Side-chain substitutions in a minibinder against a Massilia PAAR domain

The target is a PAAR domain-containing protein from unclassified Massilia, or possibly one domain of it: MPDRFYMTLGATTTAGGEVTSASSLTAIDGAAIALEGDTVSCPRCLSDGVIAPDGPRLDVAHEGRQYALDGDLCLCKCNPPPRLVAVQTRSGQRVEA

The starting binder has 85 residues: MSEKEYEELLKEAKRLIREVYSDPELREFMRKKFPKHGDAYEFHFEIILNAKSAEELSDSQRAAMKFIYKQLSKLIEEYRRLKAQ

The predicted pose of the binder on its target:
Amino acid sequence: MPDRFYMTLGATTTAGGEVTSASSLTAIDGAAIALEGDTVSCPRCLSDGVIAPDGPRLDVAHEGRQYALDGDLCLCKCNPPPRLVAVQTRSGQRVEA
Amino acid sequence: MSEKEYEELLKEAKRLIREVYSDPELREFMRKKFPKHGDAYEFHFEIILNAKSAEELSDSQRAAMKFIYKQLSKLIEEYRRLKAQ
Repeated sequence: MPDRFYMTLGATTTAGGEVTSASSLTAIDGAAIALEGDTVSCPRCLSDGVIAPDGPRLDVAHEGRQYALDGDLCLCKCNPPPRLVAVQTRSGQRVEA
Repeated sequence: MSEKEYEELLKEAKRLIREVYSDPELREFMRKKFPKHGDAYEFHFEIILNAKSAEELSDSQRAAMKFIYKQLSKLIEEYRRLKAQ
């Protein structure tokens, strides 16, 4: 069972934002999986951000960009940055803490 | 990462940020690569530059610093390669 779930297009942040781009070639229920550096909206600071990986993960990437997981950062103009919240719990990575 | 490793990362991240700010052509190159997010990057550059030690940074701020360091390292390497051609 996965420990960290993939972030997909349209998923949310702890600040009420949403993932607005997803650059991988894989989808879950029609929503593409987002990558490191994909874009996120943020209604709290009113500035777009980028997905910044944080925490343990498997060594897998799409064209040099890591797959986005729940708990990754939204690097917008918030301090501290908000965290991504997955909308699905079927697919992810099993990672050792 | 140990506390010592975060202190070293802070020093290195500051060095890269200062390199970007000291070279207007490099800074413009960065802005062209990140046209929607340059303001967010520079917001976090300020946080990093103003930190006197890594102990002042939260876990999230440290993660942001690690990401920024990796992104700036790639950006500067690419810039130098293009300038050398």

The site comprises target strands bearing Thr39, Asp48 to Ala52, Leu73, Leu75 and Arg83, and loops bearing Glu36, Pro53, Asp54 and Cys76 to Pro81. The binder meets it with helix 3 (His37, Ala40, Phe43, His44, Ile47) and helix 4 (Ser60, Gln61, Ala63, Phe67, Gln71). All structures and binding outcomes here are computational estimates, and none has been measured.

Substitutions are always in the binder, and the residues they contact belong to the target. Each mutant is made from and compared with the baseline, the best design so far, which changes only when a mutant improves on it.

Problem. What does Asp39Phe do in helix 3?

Solution. The predicted effect is negative. Asp39 only grazes target Lys77, whereas phenylalanine rests against Val50. The added hydrophobic contact does not explain the decline, though losing a negative charge near a lysine may contribute.

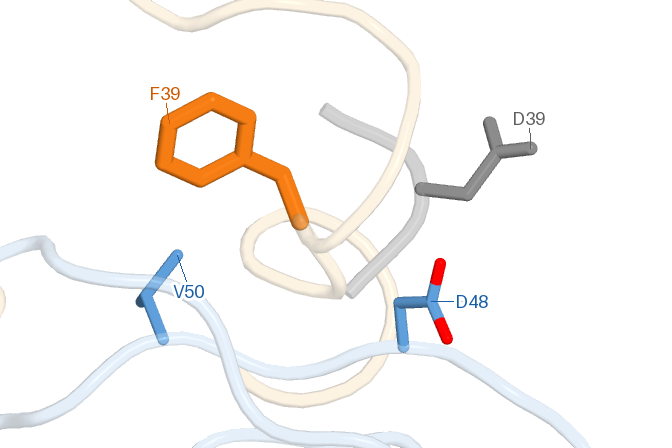
Asp39Phe near target Asp48 and Val50, with the old binder overlaid on the new pose, the old side chain gray, the new one orange and target residues blue. In every panel, a dashed line is a polar contact in that particular model; the text follows the consensus of the predictions, so the two can differ.

Problem. How does Phe43Trp + Phe67Lys fare, with one substitution in each contacting helix?

Solution. This mutant is far less likely to bind, by the model. Phe43 lies along target Lys77, Cys78 and Asn79; tryptophan keeps only Lys77, hydrogen bonding to its backbone. Phe67 covers target Glu36, Ala52, Pro53 and Leu75; lysine trades that packing for a salt bridge to Glu36, and the pose shifts. A charge plausibly suits this largely nonpolar patch poorly, but either substitution could contribute.

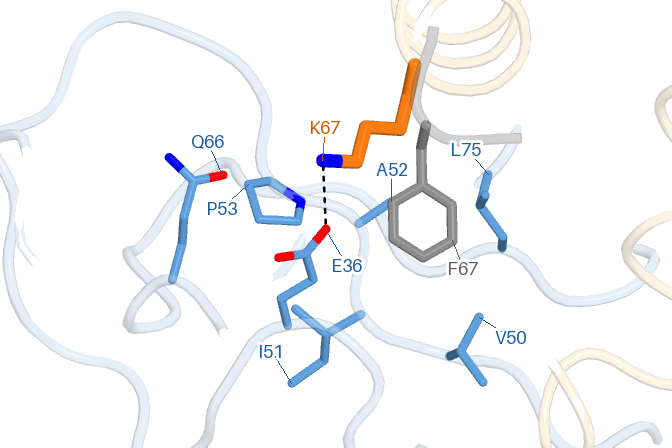
Phe67Lys beside target Glu36, Val50 to Pro53, Gln66 and Leu75.

Problem. What follows from Phe43Ser alone?

Solution. The predicted effect is neutral. Serine gives up the ring's packing and just brushes target Lys77, while binder His44 gains a hydrogen bond to the Cys78 backbone. The ring appears dispensable.

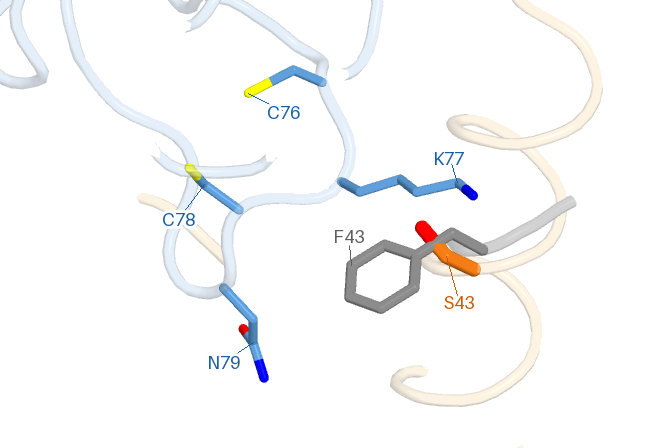
Phe43Ser beside target Cys76 to Asn79.

Problem. How does Phe67Val + Lys74Ile, both in helix 4, compare?

Solution. By the model, binding is about as likely as before. Valine retains only target Ala52, and isoleucine loses the lysine's faint contact with Gly64. Binder His44 leaves Leu75, but binder Lys66 gains a salt bridge to Asp54, which may offset the lost packing.

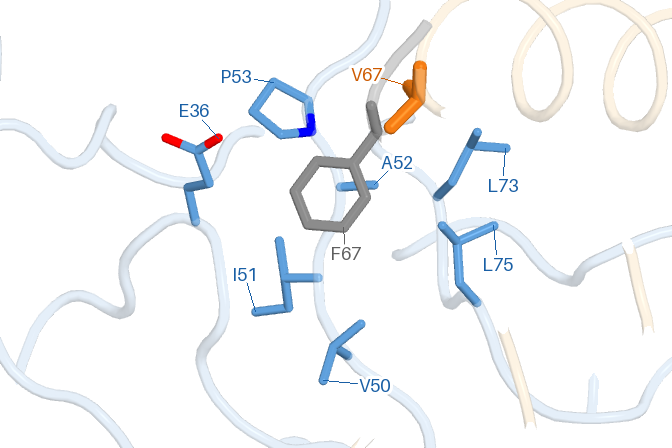
Phe67Val beside target Glu36, Val50 to Pro53, Leu73 and Leu75.

Problem. What is the effect of Ala63Lys in helix 4?

Solution. Predicted binding is essentially unchanged. Lysine keeps alanine's contact with target Asp54 and adds a salt bridge, but also approaches the positive Arg83. Attraction and repulsion may cancel, amid packing gains and losses elsewhere.

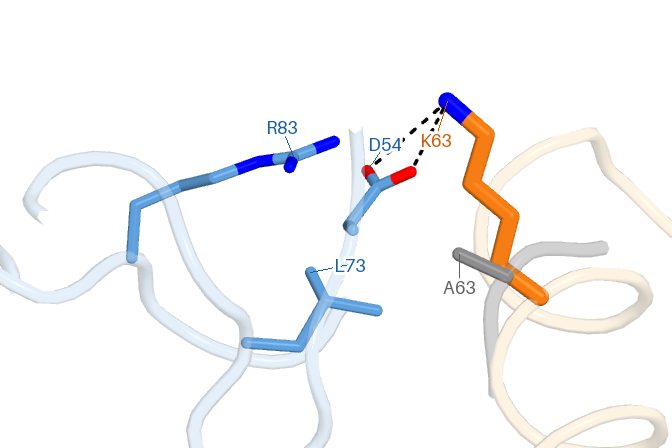
Ala63Lys among target Asp54, Leu73 and Arg83.

Problem. What happens with Pro35Glu + Tyr41Phe, in a loop and helix 3 respectively?

Solution. The predicted effect is positive, and this mutant becomes the baseline. Neither residue at position 35 holds a steady target contact. Tyr41 scarcely reaches target Val50, whereas phenylalanine, lacking the hydroxyl, settles against Val50 and Leu75. A better hydrophobic match is plausible, although Glu35 could act indirectly.

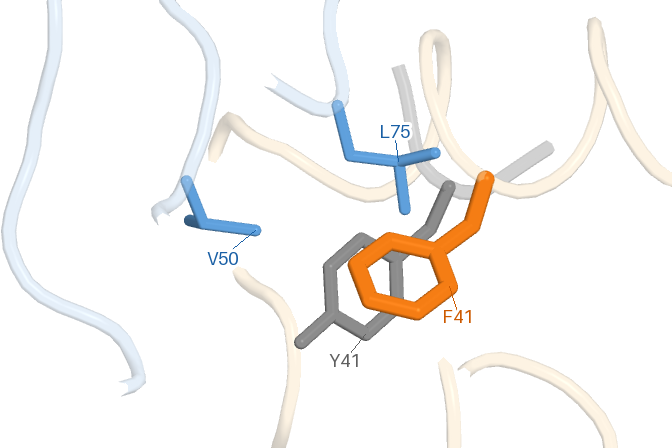
Tyr41Phe beside target Val50 and Leu75.

Problem. How does His37Leu + Phe67Met fare?

Solution. The model makes this mutant less likely to bind. Leucine adds target Gly49 to histidine's contacts with Asp48 and Val50. Methionine keeps Glu36, Ala52 and Leu75 but loses Pro53. Other contacts rearrange, with binder Phe41 leaving Leu75 and His44 leaving Pro81, so the cost cannot be assigned to one substitution.

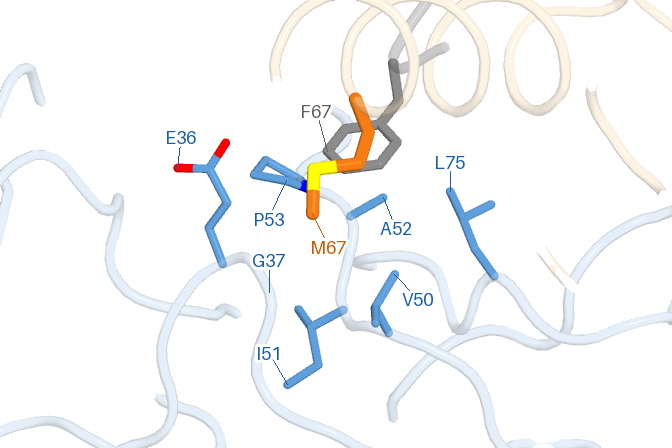
Phe67Met beside target Glu36, Gly37, Val50 to Pro53 and Leu75.

Problem. What does Gln61Val + Phe67Arg do in helix 4?

Solution. The predicted effect is strongly negative, and the model cannot place the binder reliably. In the baseline, Gln61 hydrogen bonds to target Asn79 and touches Pro80. Valine's side chain cannot make that bond, and arginine brings a charge to the patch Phe67 covers. Either could be damaging.

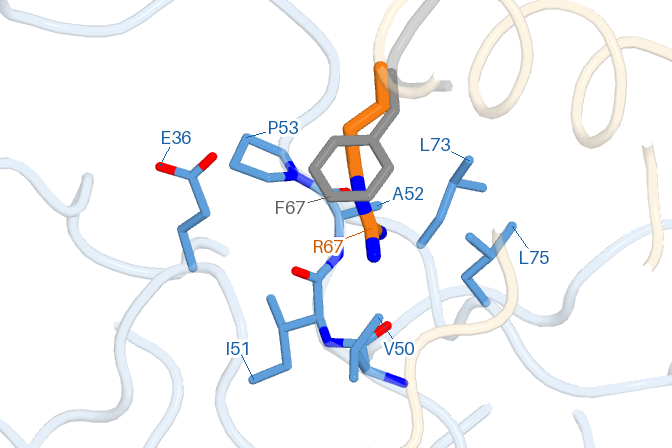
Phe67Arg overlaid on the baseline's pose, near target Glu36, Val50 to Pro53, Leu73 and Leu75.

Problem. How does Ser60Gly + Ala64Lys, in the same helix, compare?

Solution. Binding is much less likely, by the model, and the pose is unresolved. Ser60 hydrogen bonds to target Arg83, while Ala64 sits just within reach of Leu73, Leu75 and Pro81. Glycine removes that bond and may loosen the helix, and a long, charged lysine may not fit among those nonpolar residues.

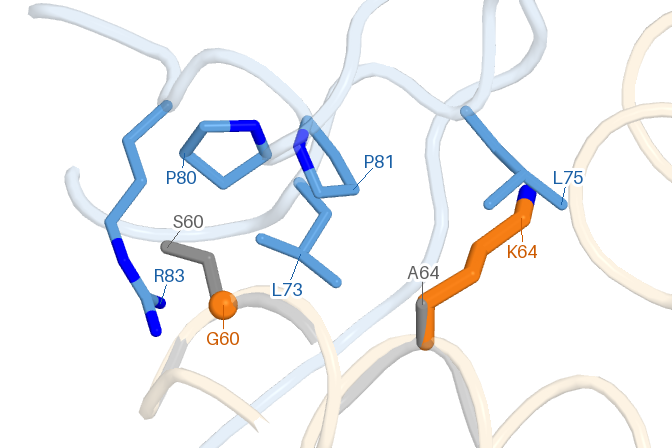
Ser60Gly + Ala64Lys overlaid on the baseline's pose, near target Leu73, Leu75, Pro80, Pro81 and Arg83.

Problem. What results from His37Tyr + Phe67Met?

Solution. The predicted effect is negative. Tyrosine keeps target Val50 and exchanges Asp48 for Leu75, while methionine holds Ala52 and Leu75 but loses Glu36 and Pro53. Both Met67 mutants decline, which casts suspicion on methionine. Yet valine is tolerated here with less packing, so lost contact alone is an incomplete explanation.

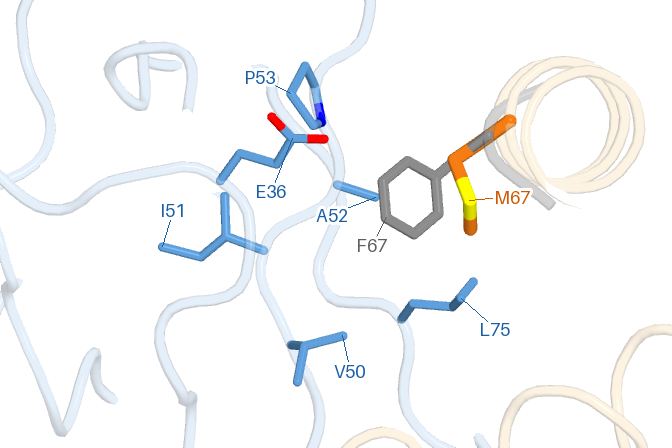
Phe67Met beside target Glu36, Val50 to Pro53 and Leu75.

Problem. How does Phe43Trp + Lys70Leu fare?

Solution. This mutant is less likely to bind, by the model. Tryptophan hydrogen bonds to the target Lys77 backbone but drops phenylalanine's contact with Asn79. Leucine loses the lysine's marginal contact with target Gln66. Since serine is tolerated at position 43, excess bulk is a likelier problem than lost packing, though Leu70 may share responsibility.

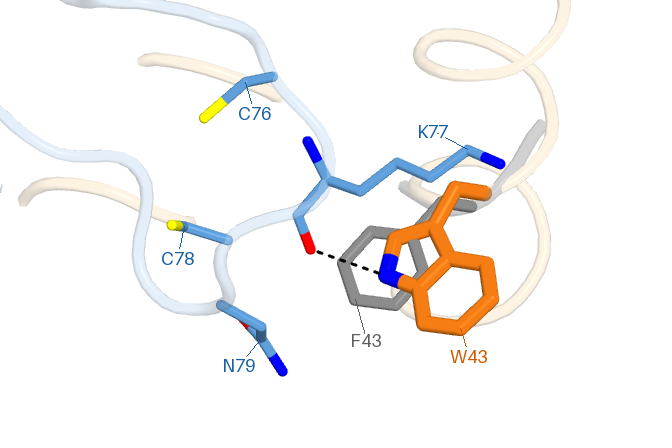
Phe43Trp beside target Cys76 to Asn79.

Problem. What happens with Tyr21Glu + Gln61Asn, in helices 1 and 4?

Solution. The model finds this mutant more likely to bind, making it the new baseline. Position 21 has no lasting target contact before or after. Asparagine preserves glutamine's hydrogen bond to target Asn79 and its packing against Pro80. Binder His44 gains a bond to the Cys78 backbone, and Ser60 reaches Pro81. The shorter amide may allow a closer fit, but its effect is not separated from that of Glu21.

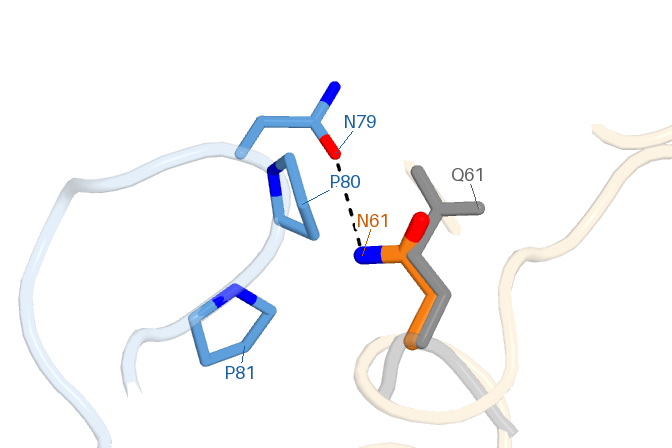
Gln61Asn beside target Asn79, Pro80 and Pro81.

Problem. What does His37Val do in helix 3?

Solution. The predicted effect is positive, and Val37 is carried forward. In the baseline, histidine packs only against target Val50; valine lies along Asp48, Gly49 and Val50. Binder Lys36 gains Thr39 and Asp48, Phe41 moves from Leu75 to Val50, and Ser60 leaves Pro81. A compact, branched side chain seems to seat well on this strand. Leucine makes the same contacts, but is tried only alongside Met67.

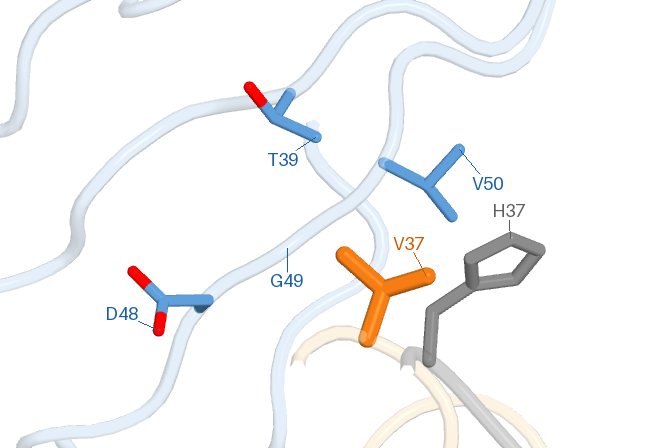
His37Val beside target Thr39, Asp48, Gly49 and Val50.

Problem. How does Lys36Ile + Ala40Tyr, around the start of helix 3, compare?

Solution. The predicted effect is large and negative. Isoleucine loses the lysine's packing on target Thr39 and Asp48. Tyrosine extends alanine's Cys76 contact to Gly49, Val50 and Lys77, but binder Val37 loses Asp48 and Gly49, and Phe41 shifts from Val50 to Leu75. The large ring may wedge its neighbors off the strand, although losing Lys36 could also matter.

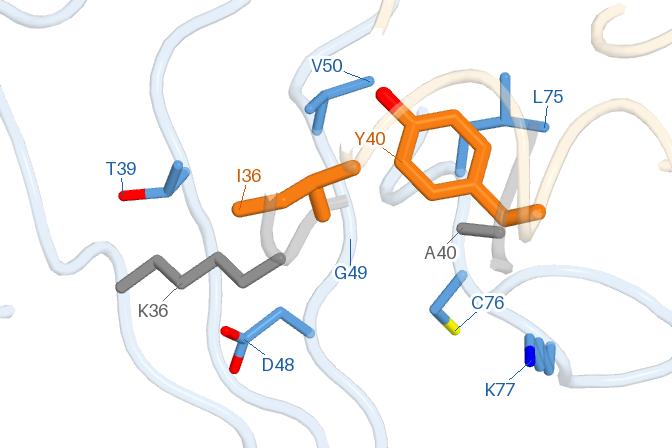
Lys36Ile + Ala40Tyr near target Thr39, Asp48 to Val50 and Leu75 to Lys77.

Problem. What follows from Phe43His?

Solution. The predicted effect is negligible. Histidine packs against target Lys77 and bonds to its backbone, giving up Cys78 and Asn79, while binder Ile47 also leaves Asn79. Tryptophan makes the same contacts, so contacts alone do not explain the decline of the Trp43 mutants.

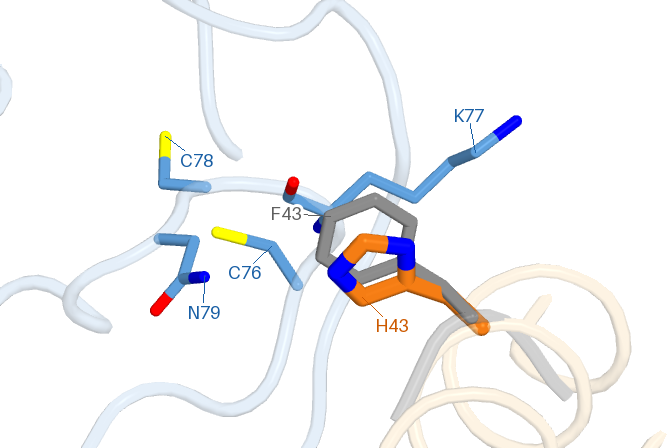
Phe43His beside target Cys76 to Asn79.

Problem. How does Gly38Val + Ser60Glu fare?

Solution. The mutant is about as likely to bind as the baseline, by the model. Position 38 stays clear of the target. Ser60 now packs against target Leu73; glutamate adds Pro80, Pro81 and a salt bridge to Arg83. The cost of stripping water from the charges may cancel the benefit.

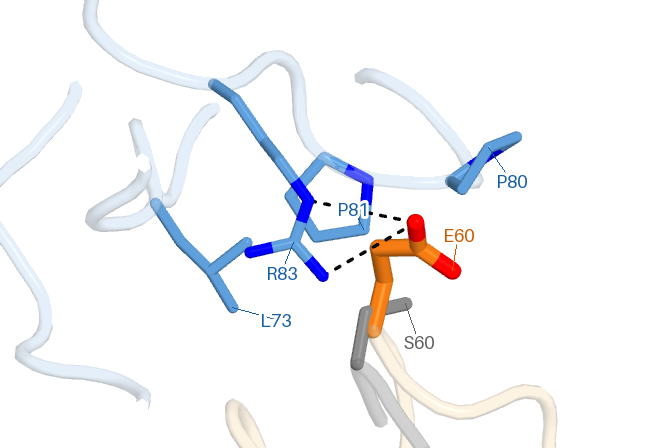
Ser60Glu among target Leu73, Pro80, Pro81 and Arg83.

Problem. What does Phe43Asn + His44Phe do in helix 3?

Solution. Predicted binding holds level. Phe44 keeps target Leu75 and adds Pro81, but cannot make histidine's hydrogen bond to the Cys76 backbone. Asn43 supplies a bond to that backbone instead, while keeping only Lys77 of its predecessor's packing partners. The neighbors may compensate for each other, even though binder Lys36 and Phe41 lose their strand contacts.

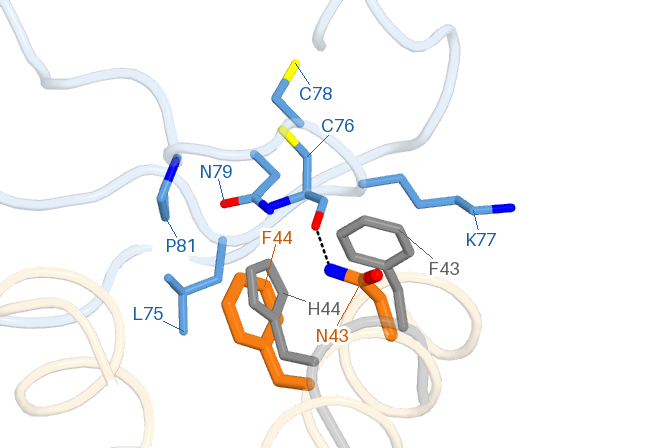
Phe43Asn + His44Phe beside target Leu75 to Asn79 and Pro81.

Problem. What results from Ile68Asp + Lys70Arg in helix 4?

Solution. The model predicts no appreciable change. Both residues at position 68 merely skim target Leu75. Arginine preserves the salt bridge that Lys70 now makes with target Glu36, although positions 67 and 70 both stop packing against it. Either positive side chain appears to serve.

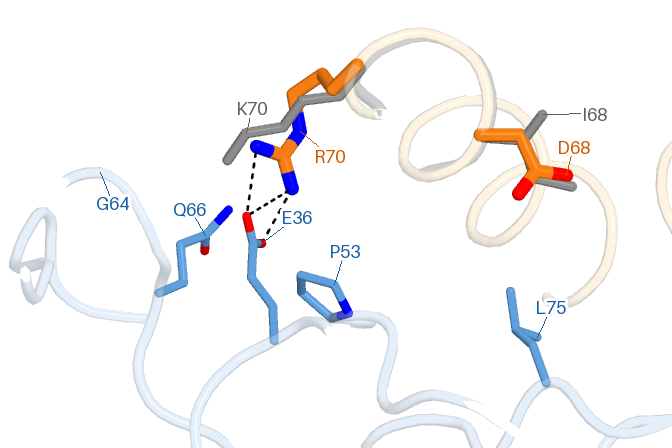
Ile68Asp + Lys70Arg near target Glu36, Pro53, Gly64, Gln66 and Leu75.

Problem. How does Ile47Tyr + Ser60Phe compare?

Solution. The predicted effect is neutral. Phe60 adds target Pro80 and Pro81 to serine's Leu73 contact. Tyr47 loses isoleucine's contact with Asn79, binder Phe43 leaves Cys78 and Asn79, and Asn61 loses its hydrogen bond. The new nonpolar packing may balance these losses.

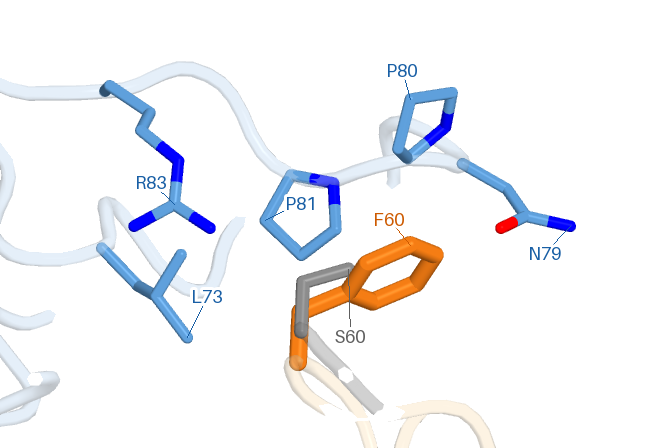
Ser60Phe near target Leu73, Asn79 to Pro81 and Arg83.

The best design carries Tyr21Glu + Pro35Glu + His37Val + Tyr41Phe + Gln61Asn. By the model, it has a confident interface and is far more likely to bind than the starting binder: MSEKEYEELLKEAKRLIREVESDPELREFMRKKFEKVGDAFEFHFEIILNAKSAEELSDSNRAAMKFIYKQLSKLIEEYRRLKAQ

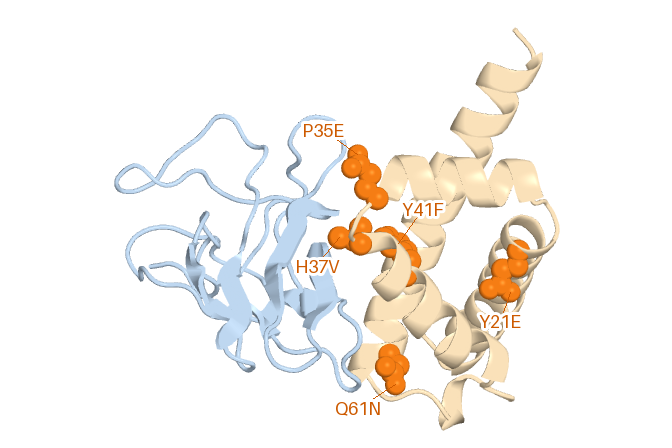
The final complex, with the target pale blue, the binder pale orange and side chains that differ from the start as orange spheres.

The predictions favor closely fitting nonpolar side chains over the target's strands. The clearest case is binder Val37 on Asp48 to Val50, the only improvement from a single substitution. Binder Phe41 also rests on Val50, and Phe67 spans target Glu36, Gly37, Val50 to Pro53 and Leu75. Alanines at binder positions 40 and 64 fit against Cys76 and Leu75 respectively.

Around this core, the favored design uses polar partners: binder His44 for the Cys76 backbone, Asn61 for Asn79, and lysine or arginine at position 70 for Glu36, with binder Lys36 lying against Thr39 and Asp48. Position 43 accepts serine, histidine or asparagine, and position 60 accepts glutamate or phenylalanine, in the combinations tried. Extra salt bridges to target Asp54 or Arg83 bring no predicted gain.

The predictions argue against phenylalanine at binder position 39. More tentatively, because these come only in pairs, they disfavor a positive charge or methionine at 67, tryptophan at 43, Lys36Ile + Ala40Tyr and Ser60Gly + Ala64Lys. Overall, they favor a snug fit over added bulk.